# An antibody Fv against a Ligilactobacillus minor capsid protein

Our starting design was an antibody Fv, modelled with loops from both VH and VL resting on a minor capsid protein from Ligilactobacillus. Every structure and binding effect here came from computer prediction, with nothing measured at the bench.

The target: MIDLEERLQEAITSANLDLPTELYSGYLSGLDTPELRLMLLPGSQTIEEDMVGNKTRQFLAEVRMRDDDESRIQDTLYKIASFLDSEAFNLQSGNSSFTFTDLTITDFPHLIYADEGGKLIYTLDFSLTVDTYANGKD

The starting design: VH: EVKLVESGGGLVQPGGSLKLSCAASGITFSASYMSWVRQTPEKRLEWVAYISTIGSVAYYPDTVKGRFTISRDNAKNSLYLQMSSLRSEDTAMYYCARLGLLKGSDYDEDVWGAGTTVTVSS VL: DIQMTQSPSSLSASLGGKVTITCKASQDIDDYLAWYQHKPGKGPRLLIQYASTLQPDIPSRFTGSGSGRDYSFSISNLEPEDIAIYYCLQYLDGFTFGGGTQLEIK

A model of the two together, with the target as the first chain:
């Protein structure tokens, strides 16, 4: 099992970004503020495969934040974006299931939802490029 | 085998209480976000409750907030729904579910039980 | 709260044909839309997540499309086993099911 999402969550949480709430991999409840959630999206792509079945794969990911304080959303998501976009950013698998190659911000923080009660959801979208290994789970 | 089995449904009078149980097997229950979803007699599906992996956070729509309590016992791989102040509108088939929408299809399977029936009738 | 309007509420079609079901969200849900199949005596079955991503072991004759507020679900080459109620689900902010569509094969 690739542990990419777990390592990504840990990296953001451990970066001392002074986040206003805990980052989880999970659903937004529709009820609380602030909420901060990480999600790997379906539809990863194989960019390259070698003769033994090792692959270079691209994963899409989002960090979503639900809040009624737009300044807090902006501050929080841009802190996360700056951390992810830094030259020093790296991930190491805890079970040797992947090797991290690159992270690219595909969309900087932007609004995707607003309701009549003043609740907002912003998303930060990015891709991760990793190498995975044939029989790497064995 | 991945399996969720609900129990505890039955007939109850308005204002009464019931506790539903869901036994999980074949999944990493302690790592799973869990839900209760109900199907009304009109065949509408309604989300009823959602609980985090360790039970630290629980969410409810306004239709059941204050009357229903979701809980879990990770040592027993069990999910619960305590229902009180039951109304005729709560009559439904109640499903235990782990929604598989977070990590894509490669890792977490979407899993539902077969349901347990709650009938609230005078 | 995000409302989901699913159409039609029921429909009847011939074996081998094609049907299309739509869901409209009260506001943009950014592709956080799933499609479920529900048969009597069983729990709902996830067919499609994130608007168009087909689950493993689901035949490619099931398709999902759309964006923003407007989403469609189609079944081609209809088979008797497709008799069921179909639901959309938004999961951007909380959870809201569409009203359901009963499919019958004539």
């Amino acid at each position: 099992m690739i542990d990419l999402e777990e390592r990504l969550q840990e990296a953001i949480t451990s970066a001392n970004l002074d986040l206003p709430t805990e980052l989880y991999s999970g659903y937004l409840s529709g009820l609380d503020t602030p909420e901060l959630r990480l999600m790997l999206l379906p539809g990863s792509q194989t960019i390259e495969e070698d003769m033994v079945g090792n692959k270079t794969r691209q994963f899409l990911a989002e960090v979503r934040m639900r809040d009624d304080d737009e300044s807090r959303i902006q501050d929080t998501l841009y802190k996360i974006a700056s951390f992810l976009d830094s030259e020093a950013f790296n991930l190491q698998s805890g079970n040797s299931s992947f090797t991290f190659t690159d992270l690219t911000i595909t969309d900087f923080p932007h609004l995707i939802y607003a309701d009549e009660g003043g609740k907002l959801i912003y998303t930060l979208d990015f891709s991760l490029t990793v190498d995975t290994y044939a029989n790497g789970k064995d | 085998e991945v399996k969720l089995v609900e129990s505890g449904g039955g007939l109850v009078q308005p204002g009464g209480s019931l506790k539903l149980s869901c036994a999980a097997s074949g999944i990493t229950f302690s790592a799973s976000y869990m839900s209760w979803v109900r199907q009304t007699p009109e065949k509408r599906l309604e989300w009823v409750a959602y609980i985090s992996t360790i039970g630290s956070v629980a969410y409810y729509p306004d239709t059941v907030k204050g009357r229903f309590t979701i809980s879990r016992d990770n040592a027993k791989n069990s999910l619960y729904l305590q229902m009180s102040s039951l109304r005729s509108e709560d009559t439904a088939m109640y499903y235990c579910a782990r929604l598989g929408l977070l990590k894509g299809s490669d890792y977490d399977e979407d899993v539902w039980g077969a349901g347990t029936t709650v009938t609230v009738s005078s | 709260d995000i409302q989901m309007t699913q159409s039609p509420s029921s429909l009847s079609a011939s074996l081998g044909g094609k049907v299309t079901i739509t869901c409209k969200a009260s506001q943009d849900i950014d592709d956080y839309l799933a499609w479920y199949q529900h048969k009597p005596g069983k729990g709902p079955r996830l067919l499609i997540q994130y608007a168009s991503t087909l689950q493993p072991d689901i035949p490619s004759r099931f398709t999902g499309s759309g964006s923003g507020r407007d989403y469609s679900f189609s079944i081609s080459n209809l088979e008797p086993e497709d008799i069921a109620i179909y639901y959309c689900l938004q999961y951007l902010d909380g959870f809201t099911f569409g009203g359901g569509t009963q499919l019958e094969i004539k």

Numbering runs sequentially along each chain. Binder residues carry a VH or VL label, and unlabelled ones belong to the target.

Both chains gathered around the target's Tyr27. CDR-H3 also reached the target's N-terminus, while VL stretched from Pro42 to the strands bearing Arg64, Arg66 and Tyr113. Each round mutated the best design so far, which I'll call the baseline.

## Around the target's Tyr27 loop

Round one put asparagine in place of VH Tyr33, and the target was predicted to be bound worse than by the baseline. This CDR-H1 tyrosine had rested against Ser25 and Gly26, hydrogen bonding to the Ser25 backbone. Asparagine may have been too short, but the variant gave no reliable pose to inspect.

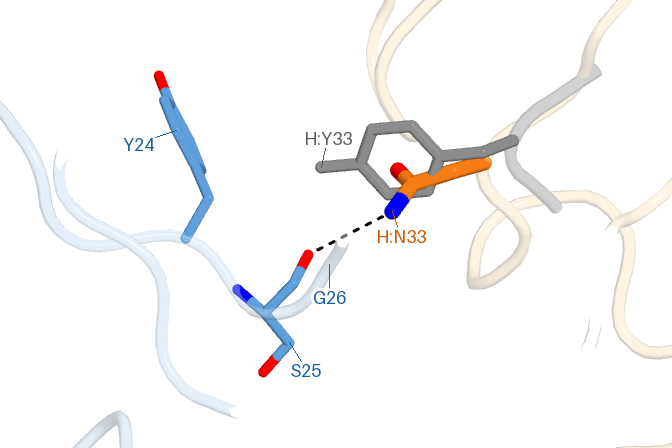
Asparagine (orange) in place of VH Tyr33 (gray), with target Tyr24, Ser25 and Gly26 (blue). These views use one predicted model apiece and draw its polar contacts as dashes; the text goes by what most predictions agree on, which may be fewer bonds.

Round two combined phenylalanine in place of VH Leu101, tyrosine in place of VL Gln27, arginine in place of VL Tyr32 and glycine in place of VL Asp93. Predicted affinity came out far behind the baseline. The original residues had touched Tyr27, Tyr113, Arg64 and Arg66, respectively. Losing the Arg66 salt bridge and adding positive charge near Arg64 were plausible costs, but the pose was uncertain and no mutation could be singled out.

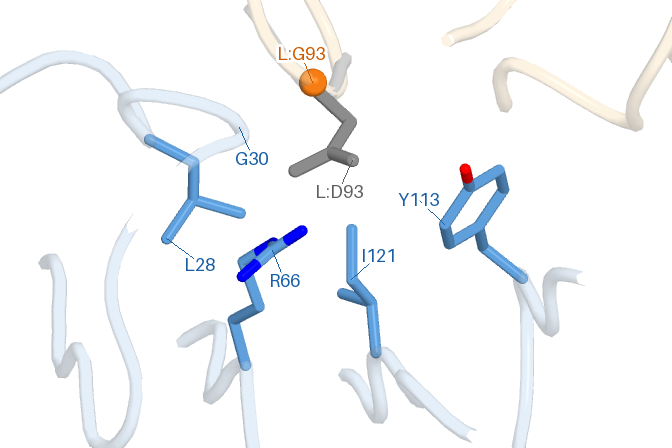
Glycine in place of VL Asp93, laid onto the earlier pose, with target Gly30, Arg66 and Ile121.

With leucine in place of VH Tyr50, the modelled interaction was disfavoured. This CDR-H2 tyrosine had leaned on Tyr27 and hydrogen bonded to its backbone. Leucine's side chain cannot form that bond, although where it sat remained unclear.

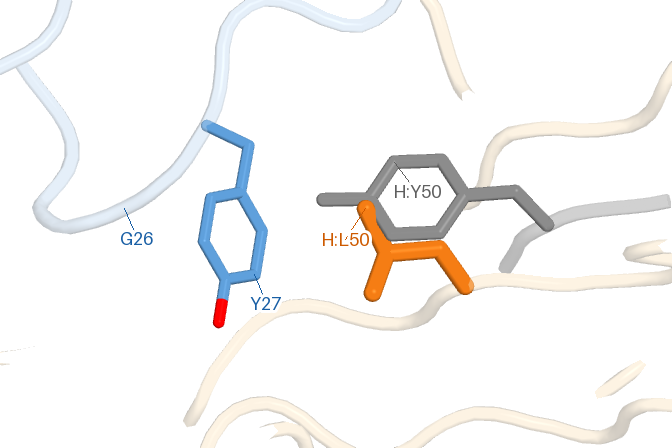
Leucine in place of VH Tyr50, with target Gly26 and Tyr27.

Round four put tryptophan in place of VH Tyr33 and glutamate in place of VH Lys103, and the target was predicted to be bound better. Tryptophan kept the Ser25 bond and laid its broader ring against Tyr24. In CDR-H3, lysine's salt bridges to Glu5 and Glu6 gave way to glutamate's backbone bond with Leu40 and hydrogen bond to Ser44. Either mutation could have been responsible, and both entered the baseline.

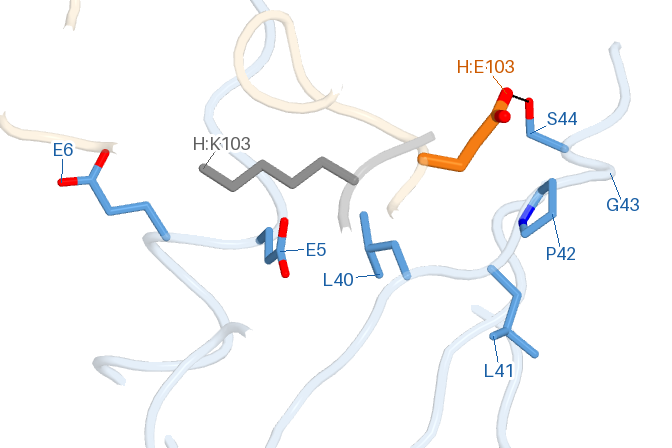
Glutamate in place of VH Lys103, with target Glu5, Glu6, Leu40 and Ser44.

## CDR-H3 and the neighbouring contacts

With glycine in place of VH Leu102, computed affinity came out far ahead of the baseline. Leucine had contacted Gly26, Tyr27 and Met39, whereas glycine only grazed the stretch from Met39 to Pro42. Why would less contact help? Perhaps a small, flexible residue let CDR-H3 settle more comfortably, since VH Asp106 regained a salt bridge to Arg57 lost the round before. The glycine was kept.

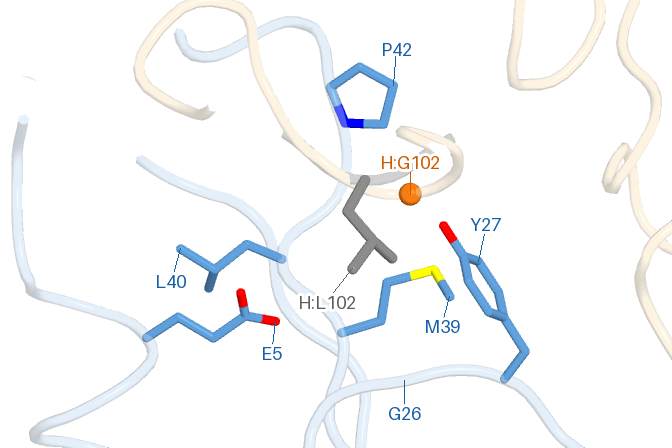
Glycine in place of VH Leu102, with target Tyr27, Met39, Leu40 and Pro42.

Round six brought leucine in place of VH Tyr59, lysine in place of VH Glu103, phenylalanine in place of VL Tyr50 and leucine in place of VL Asp93. The modelled interaction was disfavoured. Lysine paired with Glu5 and phenylalanine still touched Pro42, but the leucines gave up hydrogen bonds to Glu35 and Arg37 and the Arg66 salt bridge. Those charged groups probably missed their polar partners.

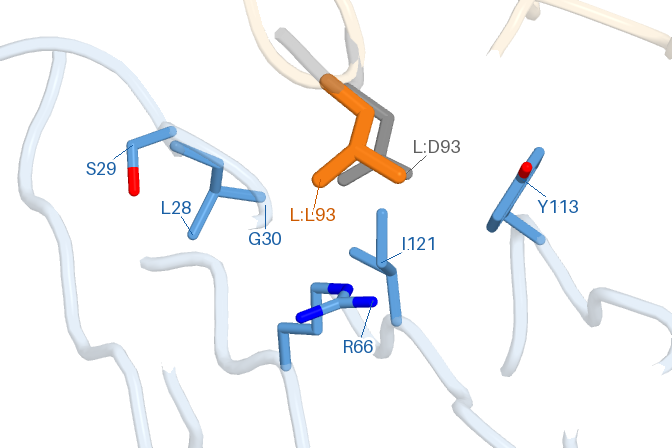
Leucine in place of VL Asp93, with target Leu28, Gly30, Arg66 and Tyr113.

Next came glutamate in place of VH Ala31, serine in place of VH Gly104, lysine in place of VH Tyr107 and isoleucine in place of VL Thr53. The target was predicted to be bound better than by the baseline. Lysine traded tyrosine's packing around the N-terminus for a salt bridge to Glu5. Isoleucine stayed on Pro42, and the other two made no lasting contact. Meanwhile, VH Glu103 gained bonds to the Gly43 and Ser44 backbones. All four mutations were carried forward, their separate contributions unknown.

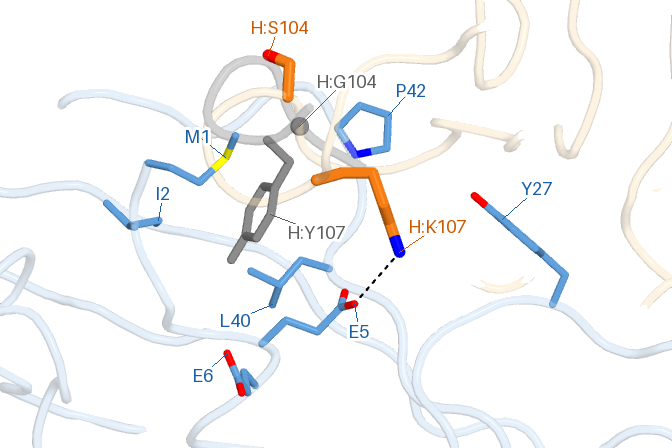
Lysine in place of VH Tyr107 and serine in place of VH Gly104, with target Met1, Ile2, Glu5 and Leu40.

With phenylalanine in place of VL Gln49, predicted affinity fell far behind the new baseline. Both side chains at this framework position touched Pro42, so the local contact explained little. However, VH Glu103 lost its Gly43 and Ser44 backbone bonds and its contact with Phe59, suggesting that the ring disturbed CDR-H3.

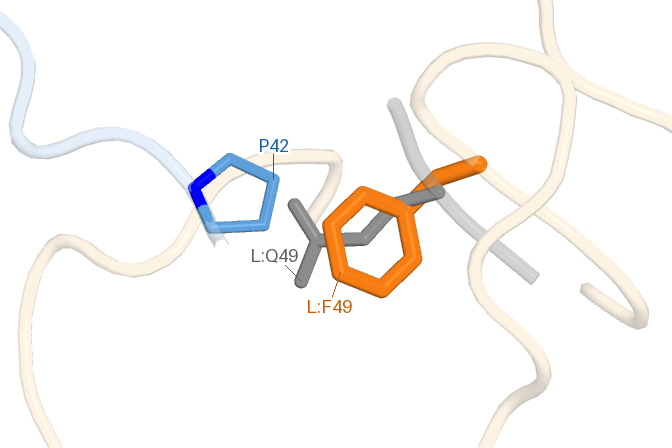
Phenylalanine in place of VL Gln49, with target Pro42.

## The target's strands and N-terminus

Round nine put tyrosine in place of VH Trp33 and asparagine in place of VL Tyr32, and the computed interaction was disfavoured. The restored tyrosine lay against Ser25 and Gly26, giving up tryptophan's Tyr24 contact. In CDR-L1, asparagine hydrogen bonded to Arg64 but lost the packing there and the bond to Glu62. Either reduction in aromatic surface might have mattered.

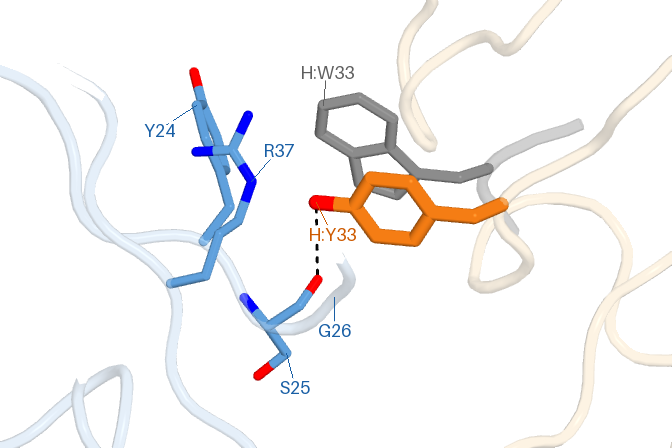
Tyrosine in place of VH Trp33, with target Tyr24, Ser25, Gly26 and Arg37.

With aspartate in place of VH Lys107, the target was expected to be bound worse. The Glu5 salt bridge vanished, aspartate found no stable partner, and VH Ser105 lost its bonds to Ile2 and Arg57. Another negative charge seemed poorly suited to this acidic end of the target.

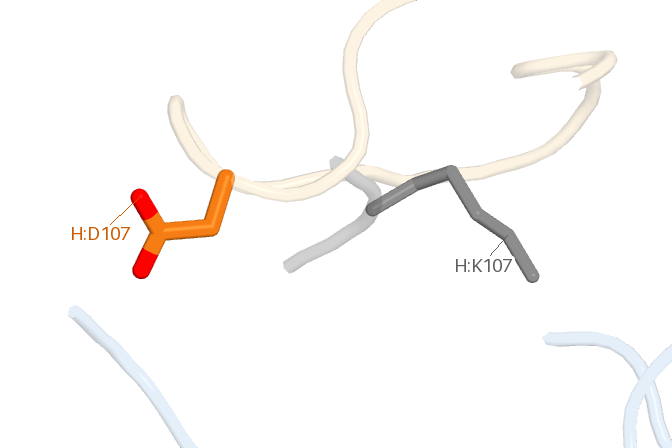
Aspartate in place of VH Lys107, with the old binder laid onto the new pose.

With threonine in place of VL Gln27, predicted affinity came out about even, and the baseline stood. Both residues met Tyr113 from CDR-L1, so that contact apparently did not need glutamine's length.

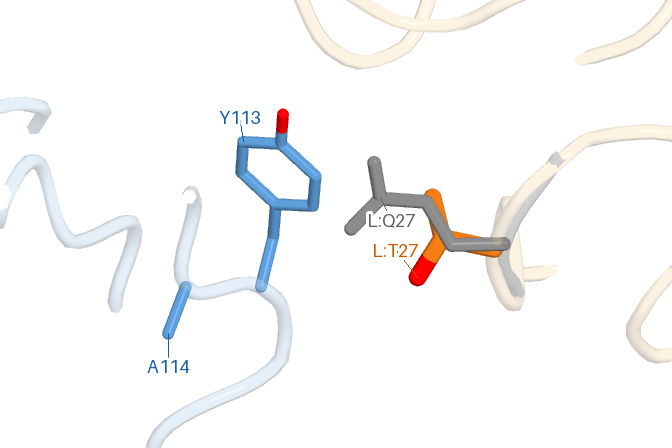
Threonine in place of VL Gln27, with target Tyr113 and Ala114.

Round twelve restored lysine in place of VH Glu103 and tyrosine in place of VH Lys107. The modelled interaction was disfavoured. Glutamate had engaged Leu40, Gly43, Ser44 and Phe59 and formed a salt bridge with Arg57, while lysine simply rested on Met39. Tyrosine recovered its N-terminal packing at the cost of the Glu5 salt bridge. That packing apparently could not offset the combined losses.

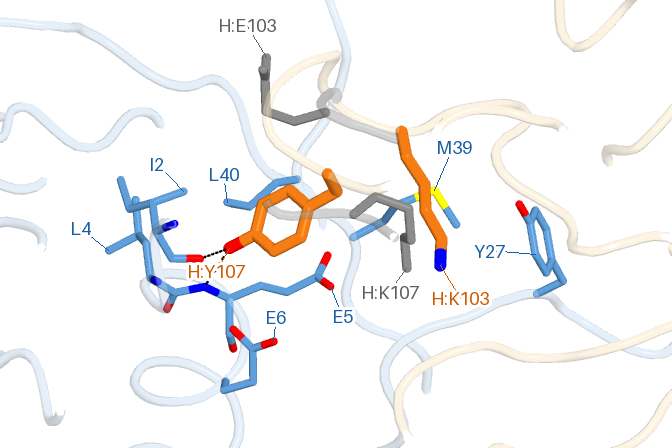
Lysine in place of VH Glu103 and tyrosine in place of VH Lys107, with target Ile2, Glu5, Met39 and Leu40.

## The VL loops and their VH neighbours

With glutamate in place of VL Ile53 and leucine in place of VL Phe95, the target was predicted to be bound far worse. The new residues still touched Pro42 and Tyr27, respectively, but VH Leu101 let go of Tyr27 and VH Tyr59 lost its Arg37 bond. Removing the CDR-L3 ring may have unsettled the cluster around Tyr27, though a charge against nonpolar Pro42 could also have hurt.

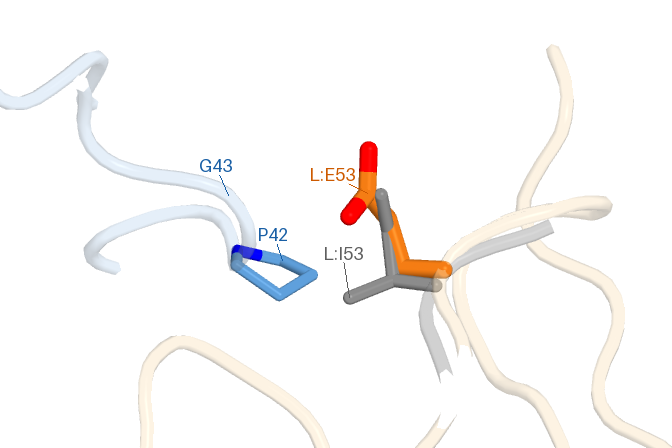
Glutamate in place of VL Ile53, with target Pro42 and Gly43.

Round fourteen introduced tryptophan in place of both VH Asp106 and VL Asp30, valine in place of VL Gln27 and glutamate in place of VL Tyr32. Computed affinity came out behind the baseline. In VL, valine kept Tyr113, tryptophan reached Ile112, and glutamate paired with Arg64, though close to the negative Glu62. The VH tryptophan found no steady contact where aspartate had bonded to the Leu4 and Glu5 backbones, and VH Lys107 lost its salt bridge. Those losses may have outweighed the new contacts.

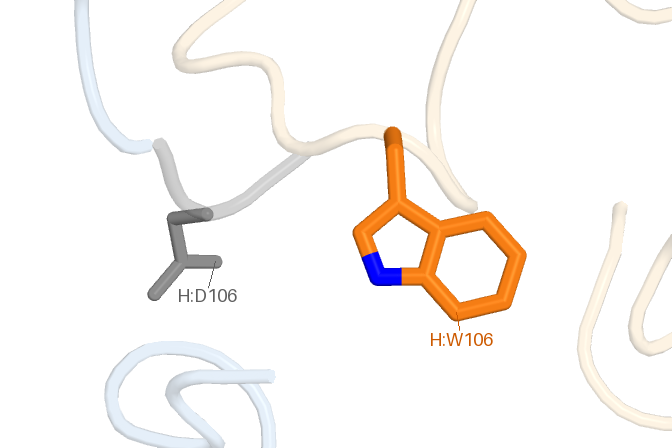
Tryptophan in place of VH Asp106, with the old binder laid onto the new pose.

With alanine in place of VL Ile53, the predicted interaction was essentially unaffected, and isoleucine stayed. Alanine still reached Pro42 from CDR-L2, suggesting that little bulk was needed there.

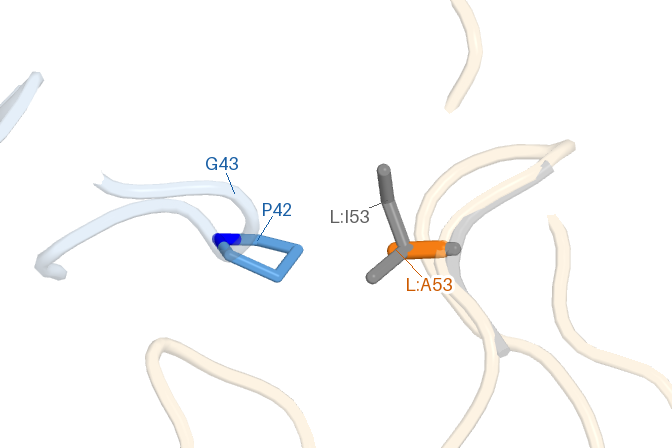
Alanine in place of VL Ile53, with target Pro42 and Gly43.

Round sixteen put methionine in place of both VH Asp108 and VL Leu92, glutamine in place of VL Gly94 and isoleucine in place of VL Phe95. The target was expected to be bound far worse. The aspartate had only brushed Met1, but in CDR-L3 the leucine and glycine backbones had bonded to Arg64 and Leu28, and phenylalanine had met Tyr27. The mutations may have distorted that loop, though no trustworthy pose emerged to show it.

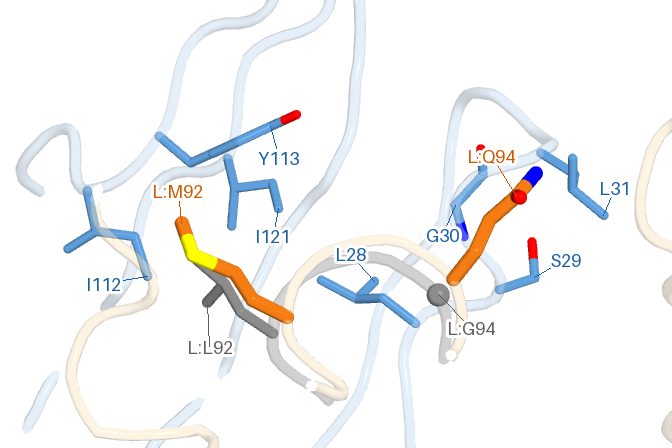
Methionine in place of VL Leu92 and glutamine in place of VL Gly94, laid onto the earlier pose, with target Leu28, Gly30 and Tyr113.

With valine in place of VH Tyr50, predicted affinity came out behind the baseline. By now the tyrosine only skimmed Tyr27, and valine made no consistent contact. VH Trp33, however, shifted from Tyr24 toward Gly26 and Tyr27, so the tyrosine may have helped to position its neighbour.

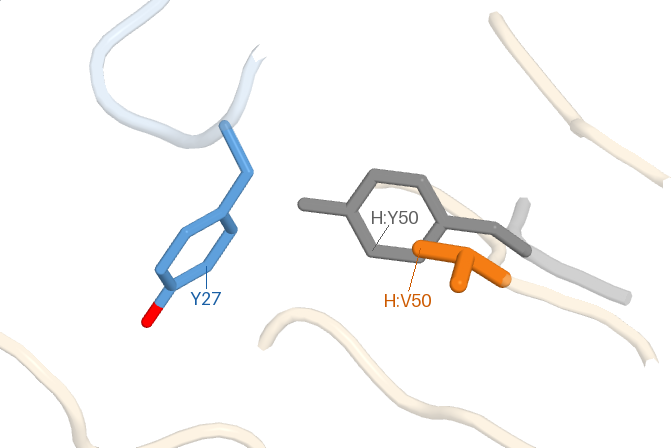
Valine in place of VH Tyr50, with target Tyr27.

## The whole interface

The best design was the one from round seven, predicted to bind far better than the start. It carried VH Glu31, VH Trp33, VH Gly102, VH Glu103, VH Ser104, VH Lys107 and VL Ile53.

Its sequence: VH: EVKLVESGGGLVQPGGSLKLSCAASGITFSESWMSWVRQTPEKRLEWVAYISTIGSVAYYPDTVKGRFTISRDNAKNSLYLQMSSLRSEDTAMYYCARLGLGESSDKDEDVWGAGTTVTVSS VL: DIQMTQSPSSLSASLGGKVTITCKASQDIDDYLAWYQHKPGKGPRLLIQYASILQPDIPSRFTGSGSGRDYSFSISNLEPEDIAIYYCLQYLDGFTFGGGTQLEIK

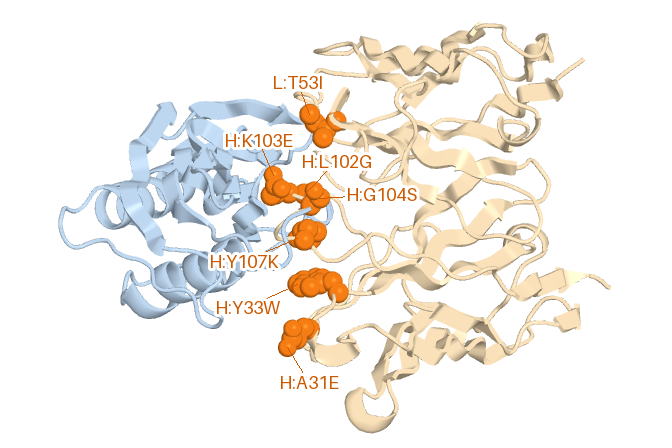
The final complex, with the target pale blue, the binder pale orange and side chains that differ from the start as orange spheres.

So what did this target want? In CDR-H3, the predictions favoured tiny VH Gly102, the one gain traced to a single mutation, and positive VH Lys107 facing Glu5. They also favoured acidic VH Glu103 toward Ser44 and Arg57, and VH Asp106 against the N-terminal backbone, although that evidence came from combined mutations.

Around Tyr24 and Tyr27, they favoured aromatic rings at VH Tyr50 and, less certainly, VH Trp33 and VL Phe95. The best design also kept polar partners for the target's arginines: VH Tyr59 for Arg37, VL Tyr32 for Arg64 and VL Asp93 for Arg66. VL positions 27 and 53 tolerated smaller side chains.

The predictions argued against asparagine at VH 33, leucine or valine at VH 50, aspartate at VH 107 and phenylalanine at VL 49. They also favoured leaving CDR-L3 intact, since every combination that altered it fell behind.